Designing a minibinder against ribosomal protein L7/L12

The target was ribosomal protein L7/L12 from Pseudomonas mandelii, a component of the ribosomal stalk that helps recruit translation factors. The site consisted of short helices and their adjoining loops, where hydrophobic side chains lie among lysines and an arginine.

Target sequence: MNLTPEQLSTLSPKELETLLLLEELEALSKAKENLPKSNIHLEEVGSNKVSVIKSLRMLTEMEMSLTDAKNLVDRAPTVVLTVPTEEAEKAKIELEAAGAKVSIKSV

Starting sequence of the 63-residue minibinder: SFLSPEAIKRAIESVEAVADLYKTDDYPRQDFLDLLKDDAASPEEFEFYKELFEEVIKEIDAQ

Predicted complex (target, then binder):
Amino acid sequence: MNLTPEQLSTLSPKELETLLLLEELEALSKAKENLPKSNIHLEEVGSNKVSVIKSLRMLTEMEMSLTDAKNLVDRAPTVVLTVPTEEAEKAKIELEAAGAKVSIKSV
Amino acid sequence: SFLSPEAIKRAIESVEAVADLYKTDDYPRQDFLDLLKDDAASPEEFEFYKELFEEVIKEIDAQ
Repeated sequence: MNLTPEQLSTLSPKELETLLLLEELEALSKAKENLPKSNIHLEEVGSNKVSVIKSLRMLTEMEMSLTDAKNLVDRAPTVVLTVPTEEAEKAKIELEAAGAKVSIKSV
Repeated sequence: SFLSPEAIKRAIESVEAVADLYKTDDYPRQDFLDLLKDDAASPEEFEFYKELFEEVIKEIDAQ
């Protein structure tokens, strides 16, 4: 957002609030990109491959298709996710609850 | 009504993935249906997924 002070002075209070919110969201997005990352390693699928596939898709908020998740799980042992390090333990717990053996490694 | 060509292609790909799981694993049929439901964009798509899955399972079971 590259508005001059004069351009900013022409905005209504509501427009200024919206602009400031958008700038805050932009800054948060940049900060998220710079967070330390960890790789989630699927070491063993376990006895319930369907549950592991479902959990993996939920962790990606369904951005991973069913076909992609199934193919990825079939490649185990493999890296299945790269997430911010602060989120890595939750991902491991959810995959282990589905029956998988999982490890976390810093990127 | 009719599904789009893209929806039909997506259904075939998803059912094929589930069929591969069915061939190799002994899970309740509902588990496979749950995976397909999560993949369907509408109830109409899901009914098509179910019909296709049932036909594929029947073929696999006949082998």

All structures and effects on binding described here came from a structure prediction model, not from laboratory tests.

At the start, the binder's first helix set L21 against target K49, I53 and K70, with binder D20 forming a salt bridge to K70. A loop carrying Y27 led into the second helix, where binder F32, L35, D38 and D39 met the target. Each step was made on the best design so far, called the working design, and compared with it. Substitutions always refer to the binder.

The first step was Y27L/D39K. Y27 had hydrogen-bonded to the backbone of target S47 and K49 and rested against N48 and V50, while D39 had formed a salt bridge with target R57. The pair was predicted to be deleterious, and the model could not place the variant with confidence. Leucine has no hydrogen-bonding side chain, and lysine would face a like charge in R57, so either could have been responsible.

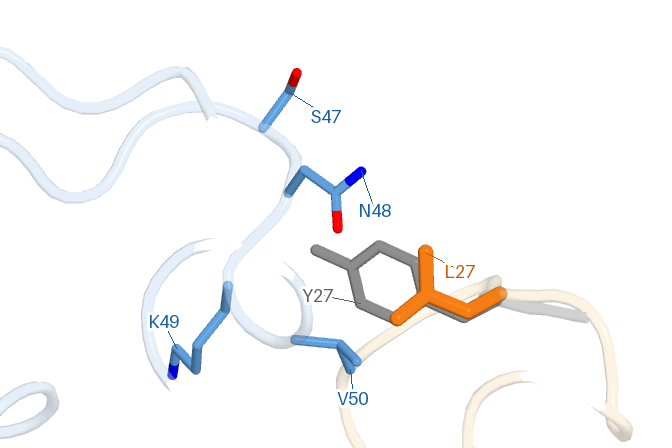
Y27L laid onto the earlier pose beside target S47, N48, K49 and V50, with the old side chain gray, the new one orange and target residues blue. Only one of the repeated predictions is pictured each time, with dashes for its possible hydrogen bonds; the text goes by what most predictions agree on, which may be fewer bonds.

Next came S14A, at a first-helix serine that only grazed target L66 and T67. The prediction was beneficial, and this became the working design. Alanine made the same faint contacts, so the gain may instead reflect its greater tendency to form a helix.

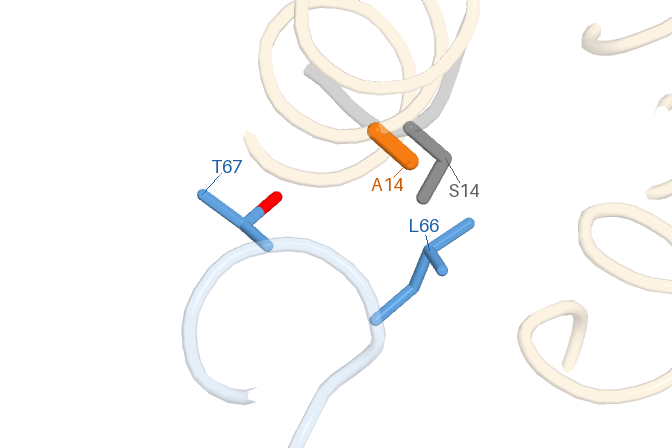
S14A beside target L66 and T67.

D38N altered an aspartate that lay against target M62. It was predicted to be harmful, leaving no reliable pose. Asparagine is nearly the same size but uncharged, which suggests that the negative charge mattered, perhaps because target K54 and R57 were nearby.

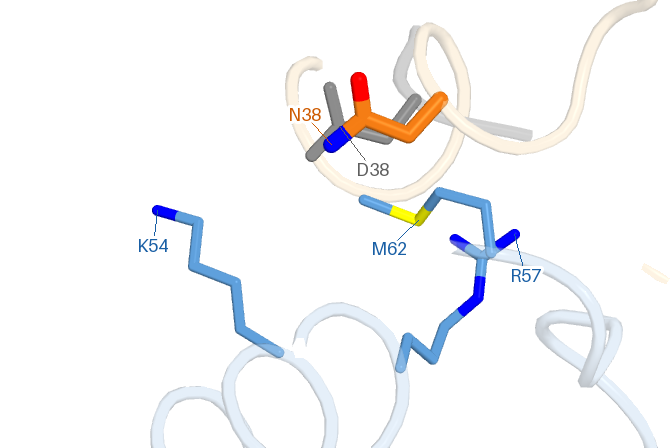
D38N with target K54, R57 and M62.

The fourth step combined L21R/D39F. L21 had nestled against target K49, I53 and K70. In the working design, D39 supplemented its salt bridge to target R57 by touching L66 and hydrogen-bonding to its backbone. The predicted effect was strongly deleterious, and the binder's position became uncertain. Arginine would bring positive charge between lysines, and phenylalanine could make neither of the aspartate's polar bonds, but their effects could not be separated.

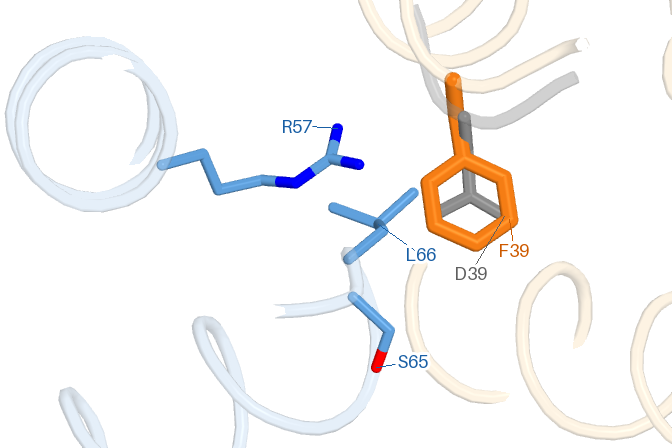
D39F laid onto the earlier pose, with target R57, S65 and L66.

A14L/D39M changed the alanine at the edge of target L66 and T67 along with the aspartate paired with target R57. This was predicted to be very harmful, and no dependable complex emerged. Losing the salt bridge was a plausible cause, although leucine might also have crowded position 14.

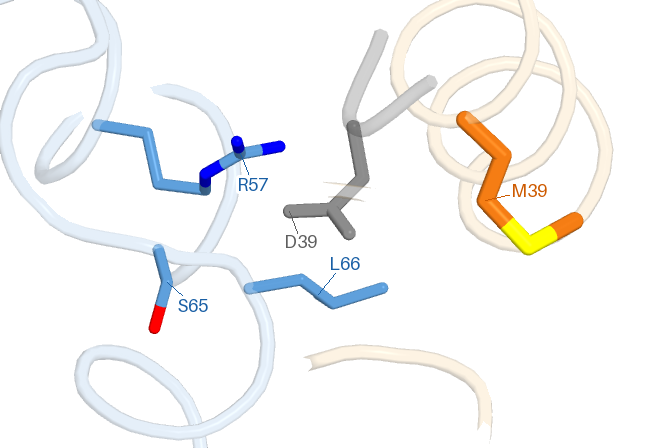
D39M superposed on the earlier pose near target R57, S65 and L66.

In Y27Q/A41G, the tyrosine had been touching target N48 and V50 and hydrogen-bonding to the backbone of K49, whereas A41, in a loop, had no consistent target contact. The model predicted a benefit, and both substitutions were kept. Q27 lay against target N48 and hydrogen-bonded to it, while G41 still had no steady partner. Binder D25 also gained hydrogen bonds to the backbone of target K49 and V50, and contact with K49. The loop seemed to have settled into a better fit, though neither substitution could be credited alone.

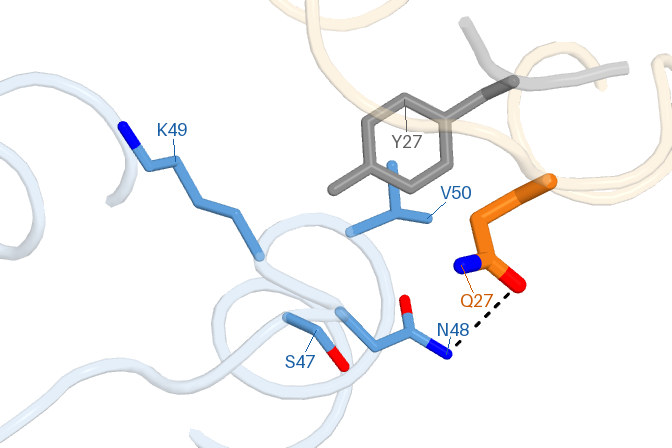
Y27Q beside target S47, N48, K49 and V50.

D25L then replaced that loop aspartate, which touched target K49 and V50 and bonded to their backbone. It was predicted to be highly deleterious, with no trustworthy placement of the binder. Backbone NH groups at the start of a helix often need a hydrogen-bond acceptor, and leucine probably left them without one.

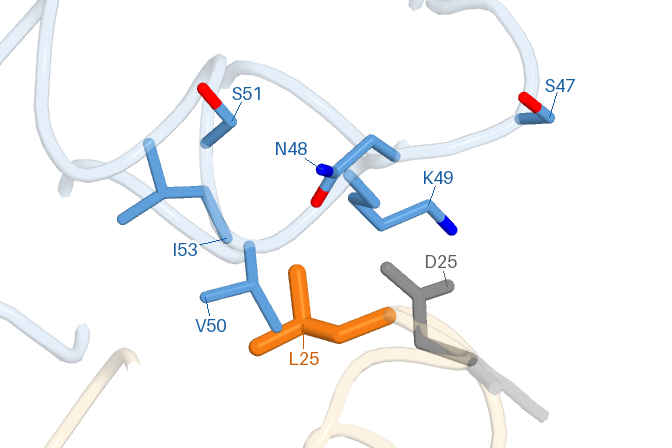
D25L laid onto the earlier pose, with target S47, N48, K49, V50, S51 and I53.

The eighth step was L21S/D39W. L21 by now reached target V50 as well as K49, I53 and K70, and D39 still engaged target R57 and L66. A large harmful effect was predicted, and the pose was unresolved. Serine would leave much of the leucine's space empty, while tryptophan would put a bulky ring where a salt bridge had been. Either might have sufficed.

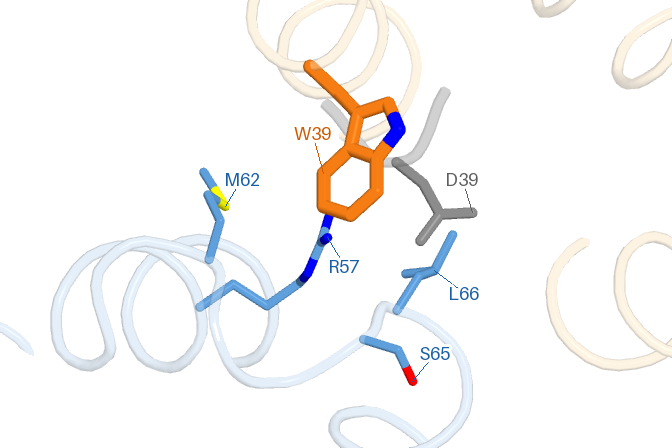
D39W on the earlier pose, with target R57, M62, S65 and L66.

L21D/D39M changed the same leucine, beside target I53, and the same partner of target R57. This too was predicted to be strongly deleterious. The binder moved to a different surface, where D21 formed a salt bridge with target K14, and M39 touched target M1, L3, L19 and E23 and made a backbone hydrogen bond with N2. The original fit had apparently been lost, and the new contacts did not compensate for it.

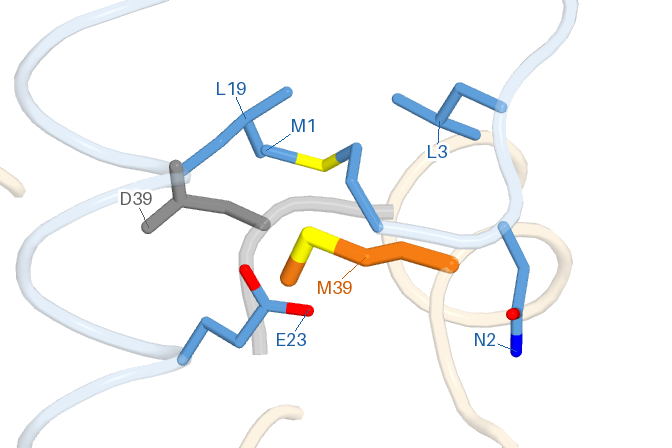
D39M with target M1, N2, L3, L19 and E23, the earlier binder laid onto the variant's pose.

L35Q addressed a second-helix leucine seated against target V50, K54 and L66. The substitution was predicted to be very harmful, and the model found no convincing arrangement. A polar amide was probably a poor match for the hydrocarbon surface of V50 and L66.

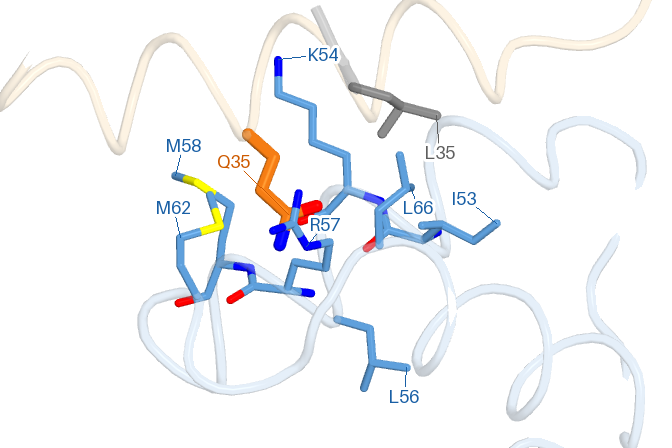
L35Q laid onto the earlier pose, with target I53, K54, L56, R57, M58, M62 and L66.

L35F put an aromatic ring in place of that leucine, among target V50, K54 and L66. Again the prediction was severely deleterious, without a settled pose. Phenylalanine is hydrophobic too, so the spot appeared to require leucine's size and shape as well as a nonpolar side chain.

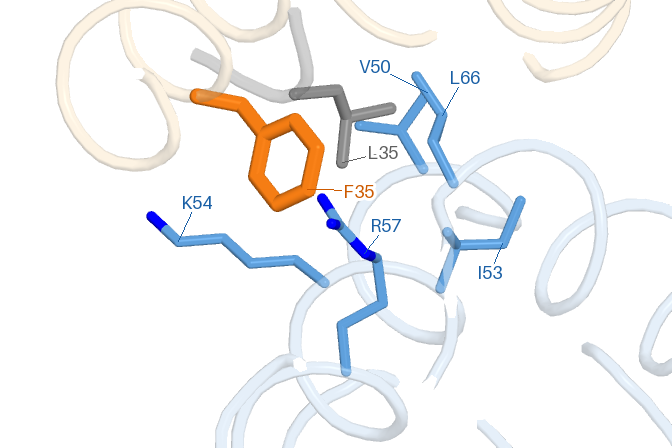
L35F on the earlier pose, with target V50, I53, K54, R57 and L66.

E13Q/L21Y paired a glutamate that just brushed target T67 with the leucine lying on target K49, V50, I53 and K70. Together they were predicted to be highly harmful, and the binder could not be placed reliably. Tyrosine may have been too bulky, though removing the charge at position 13 could have contributed.

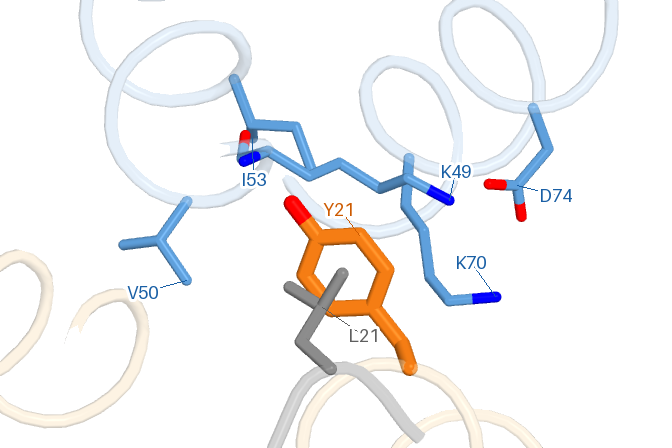
L21Y laid onto the earlier pose, with target K49, V50, I53, K70 and D74.

In V18A/L35E, both original residues had touched target L66, with L35 also reaching V50 and K54. The predicted result was strongly deleterious, and no clear pose remained. Alanine would cover less of L66, and glutamate would press a charge against nonpolar surface. The latter fit the earlier results at position 35, but the share of V18A was unknown.

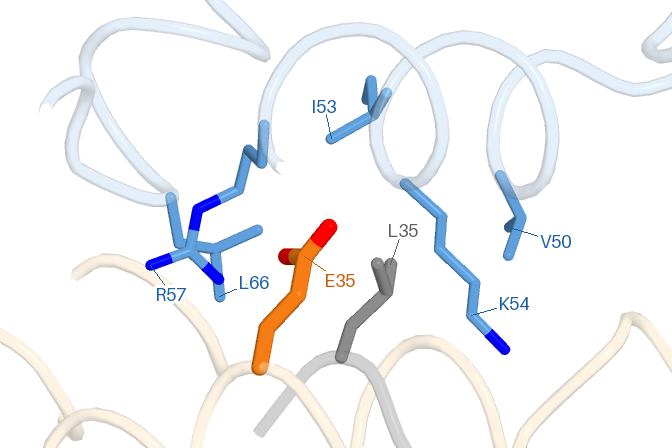
L35E superposed on the earlier pose, with target V50, I53, K54, R57 and L66.

D38A shortened the aspartate resting on target M62. It was predicted to be very harmful and left the complex poorly defined. Both alanine and asparagine lacked the negative charge, again suggesting attraction to the basic site, although D38 itself showed no salt bridge.

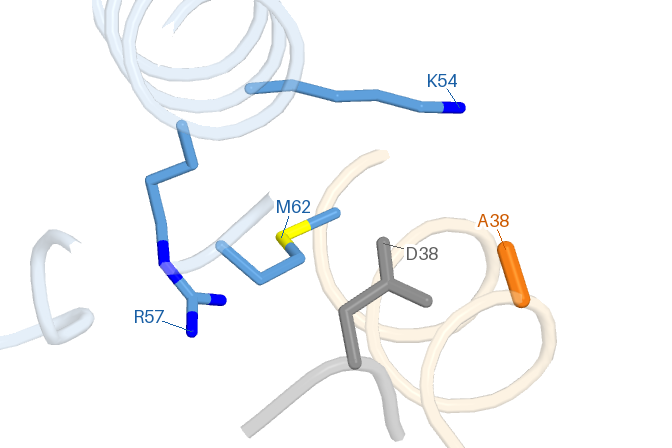
D38A on the earlier pose, with target K54, R57 and M62.

The fifteenth step was E13D/F32Y. E13 had marginal contact with target T67, and F32 leaned on target V50. The pair was predicted to be helpful and entered the working design. D13 and Y32 kept their predecessors' contacts, and binder Q27 now also touched V50. Slightly closer packing around that valine may have helped, but the contacts did not reveal which substitution mattered.

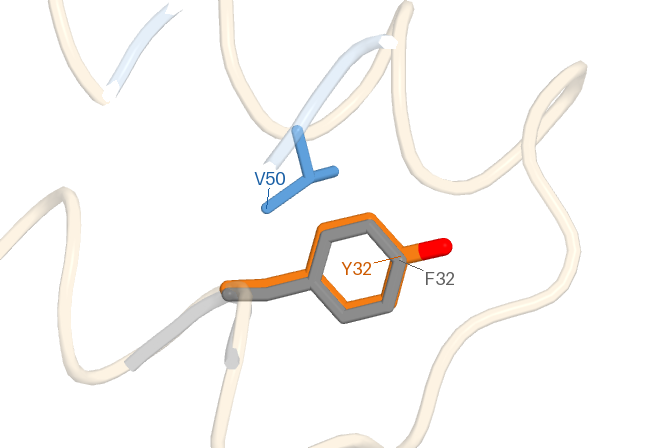
F32Y beside target V50.

A14R/L35M changed the alanine skimming target L66 and T67 and the leucine against target V50, K54 and L66. The model predicted a strongly deleterious effect. R14 only brushed target S65, L66 and T67, while M35 kept V50 and L66 but exchanged K54 for I53. Binder A17 lost contact with target K70, and binder Q27 no longer rested against N48. Either substitution might have nudged the binder out of its close fit.

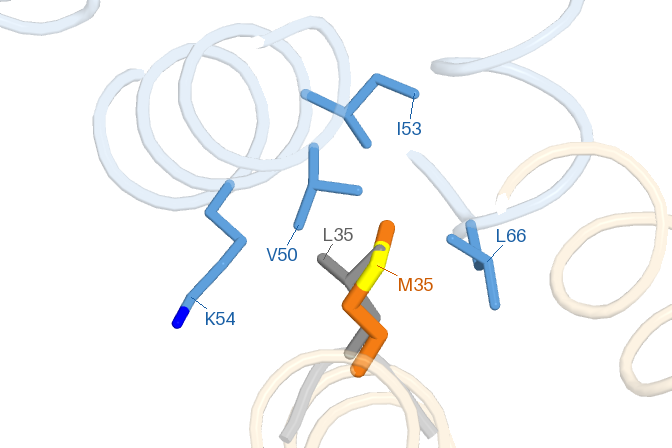
L35M with target V50, I53, K54 and L66.

D25Q replaced the loop aspartate, which at this point touched target V50 and hydrogen-bonded to the backbone of K49. It was predicted to be beneficial and was kept. Q25 preserved both interactions and also lay against K49. Set beside D25L, this suggested that the position needed hydrogen bonding rather than charge, with glutamine's extra length adding contact.

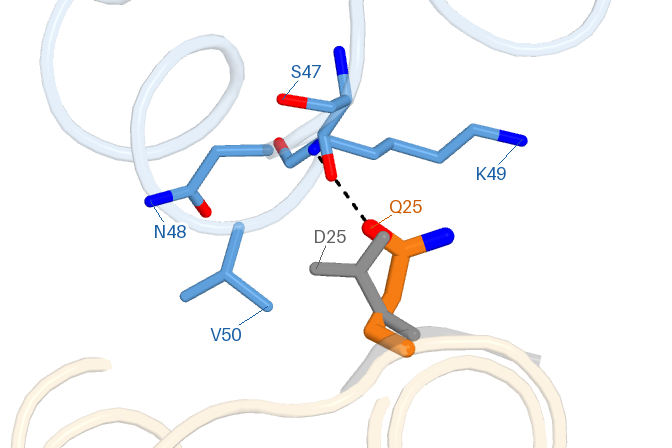
D25Q beside target S47, N48, K49 and V50.

That design was the best overall, carrying E13D/S14A/D25Q/Y27Q/F32Y/A41G. It was predicted to be a large improvement on the start, with a confidently modelled interface.

Final sequence: SFLSPEAIKRAIDAVEAVADLYKTQDQPRQDYLDLLKDDAGSPEEFEFYKELFEEVIKEIDAQ

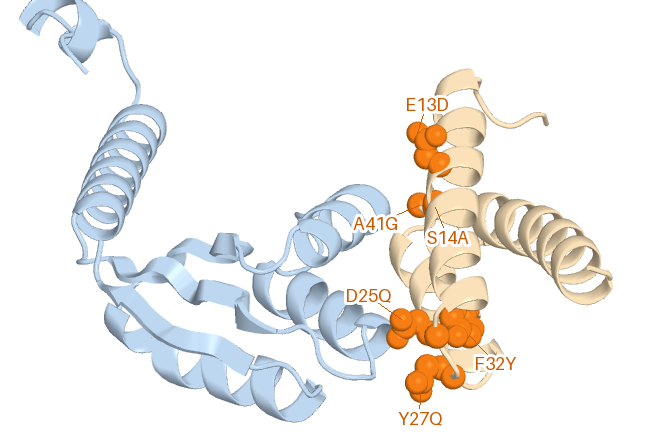
The final complex, with the target pale blue, the binder pale orange and side chains that differ from the start as orange spheres.

For this target, the predictions favor a closely fitted hydrophobic center covering target V50, I53 and L66, supplied by binder V18, L21, L35 and an aromatic residue at 32. Position 35 favors leucine, with polar and aromatic replacements best avoided. Leucine also looks safest at 21, and alanine at 14, although L21 and A14 were only ever replaced alongside other substitutions.

Around that center, the predictions favor acidic binder residues facing the target's positive charges: D20 at target K70, D39 at R57 and D38 beside M62. The evidence is most direct for D38, since D39 was never changed alone and D20, which also sits near the like charge of target D74, was never changed. In the binder's loop, they favor hydrogen-bonding side chains, with glutamine at 25 for the backbone of target K49 and, less certainly, at 27 for N48. They weigh against neutralizing D38 or D39, placing a hydrophobic residue at 25, or putting charge or extra bulk at 21 or 35.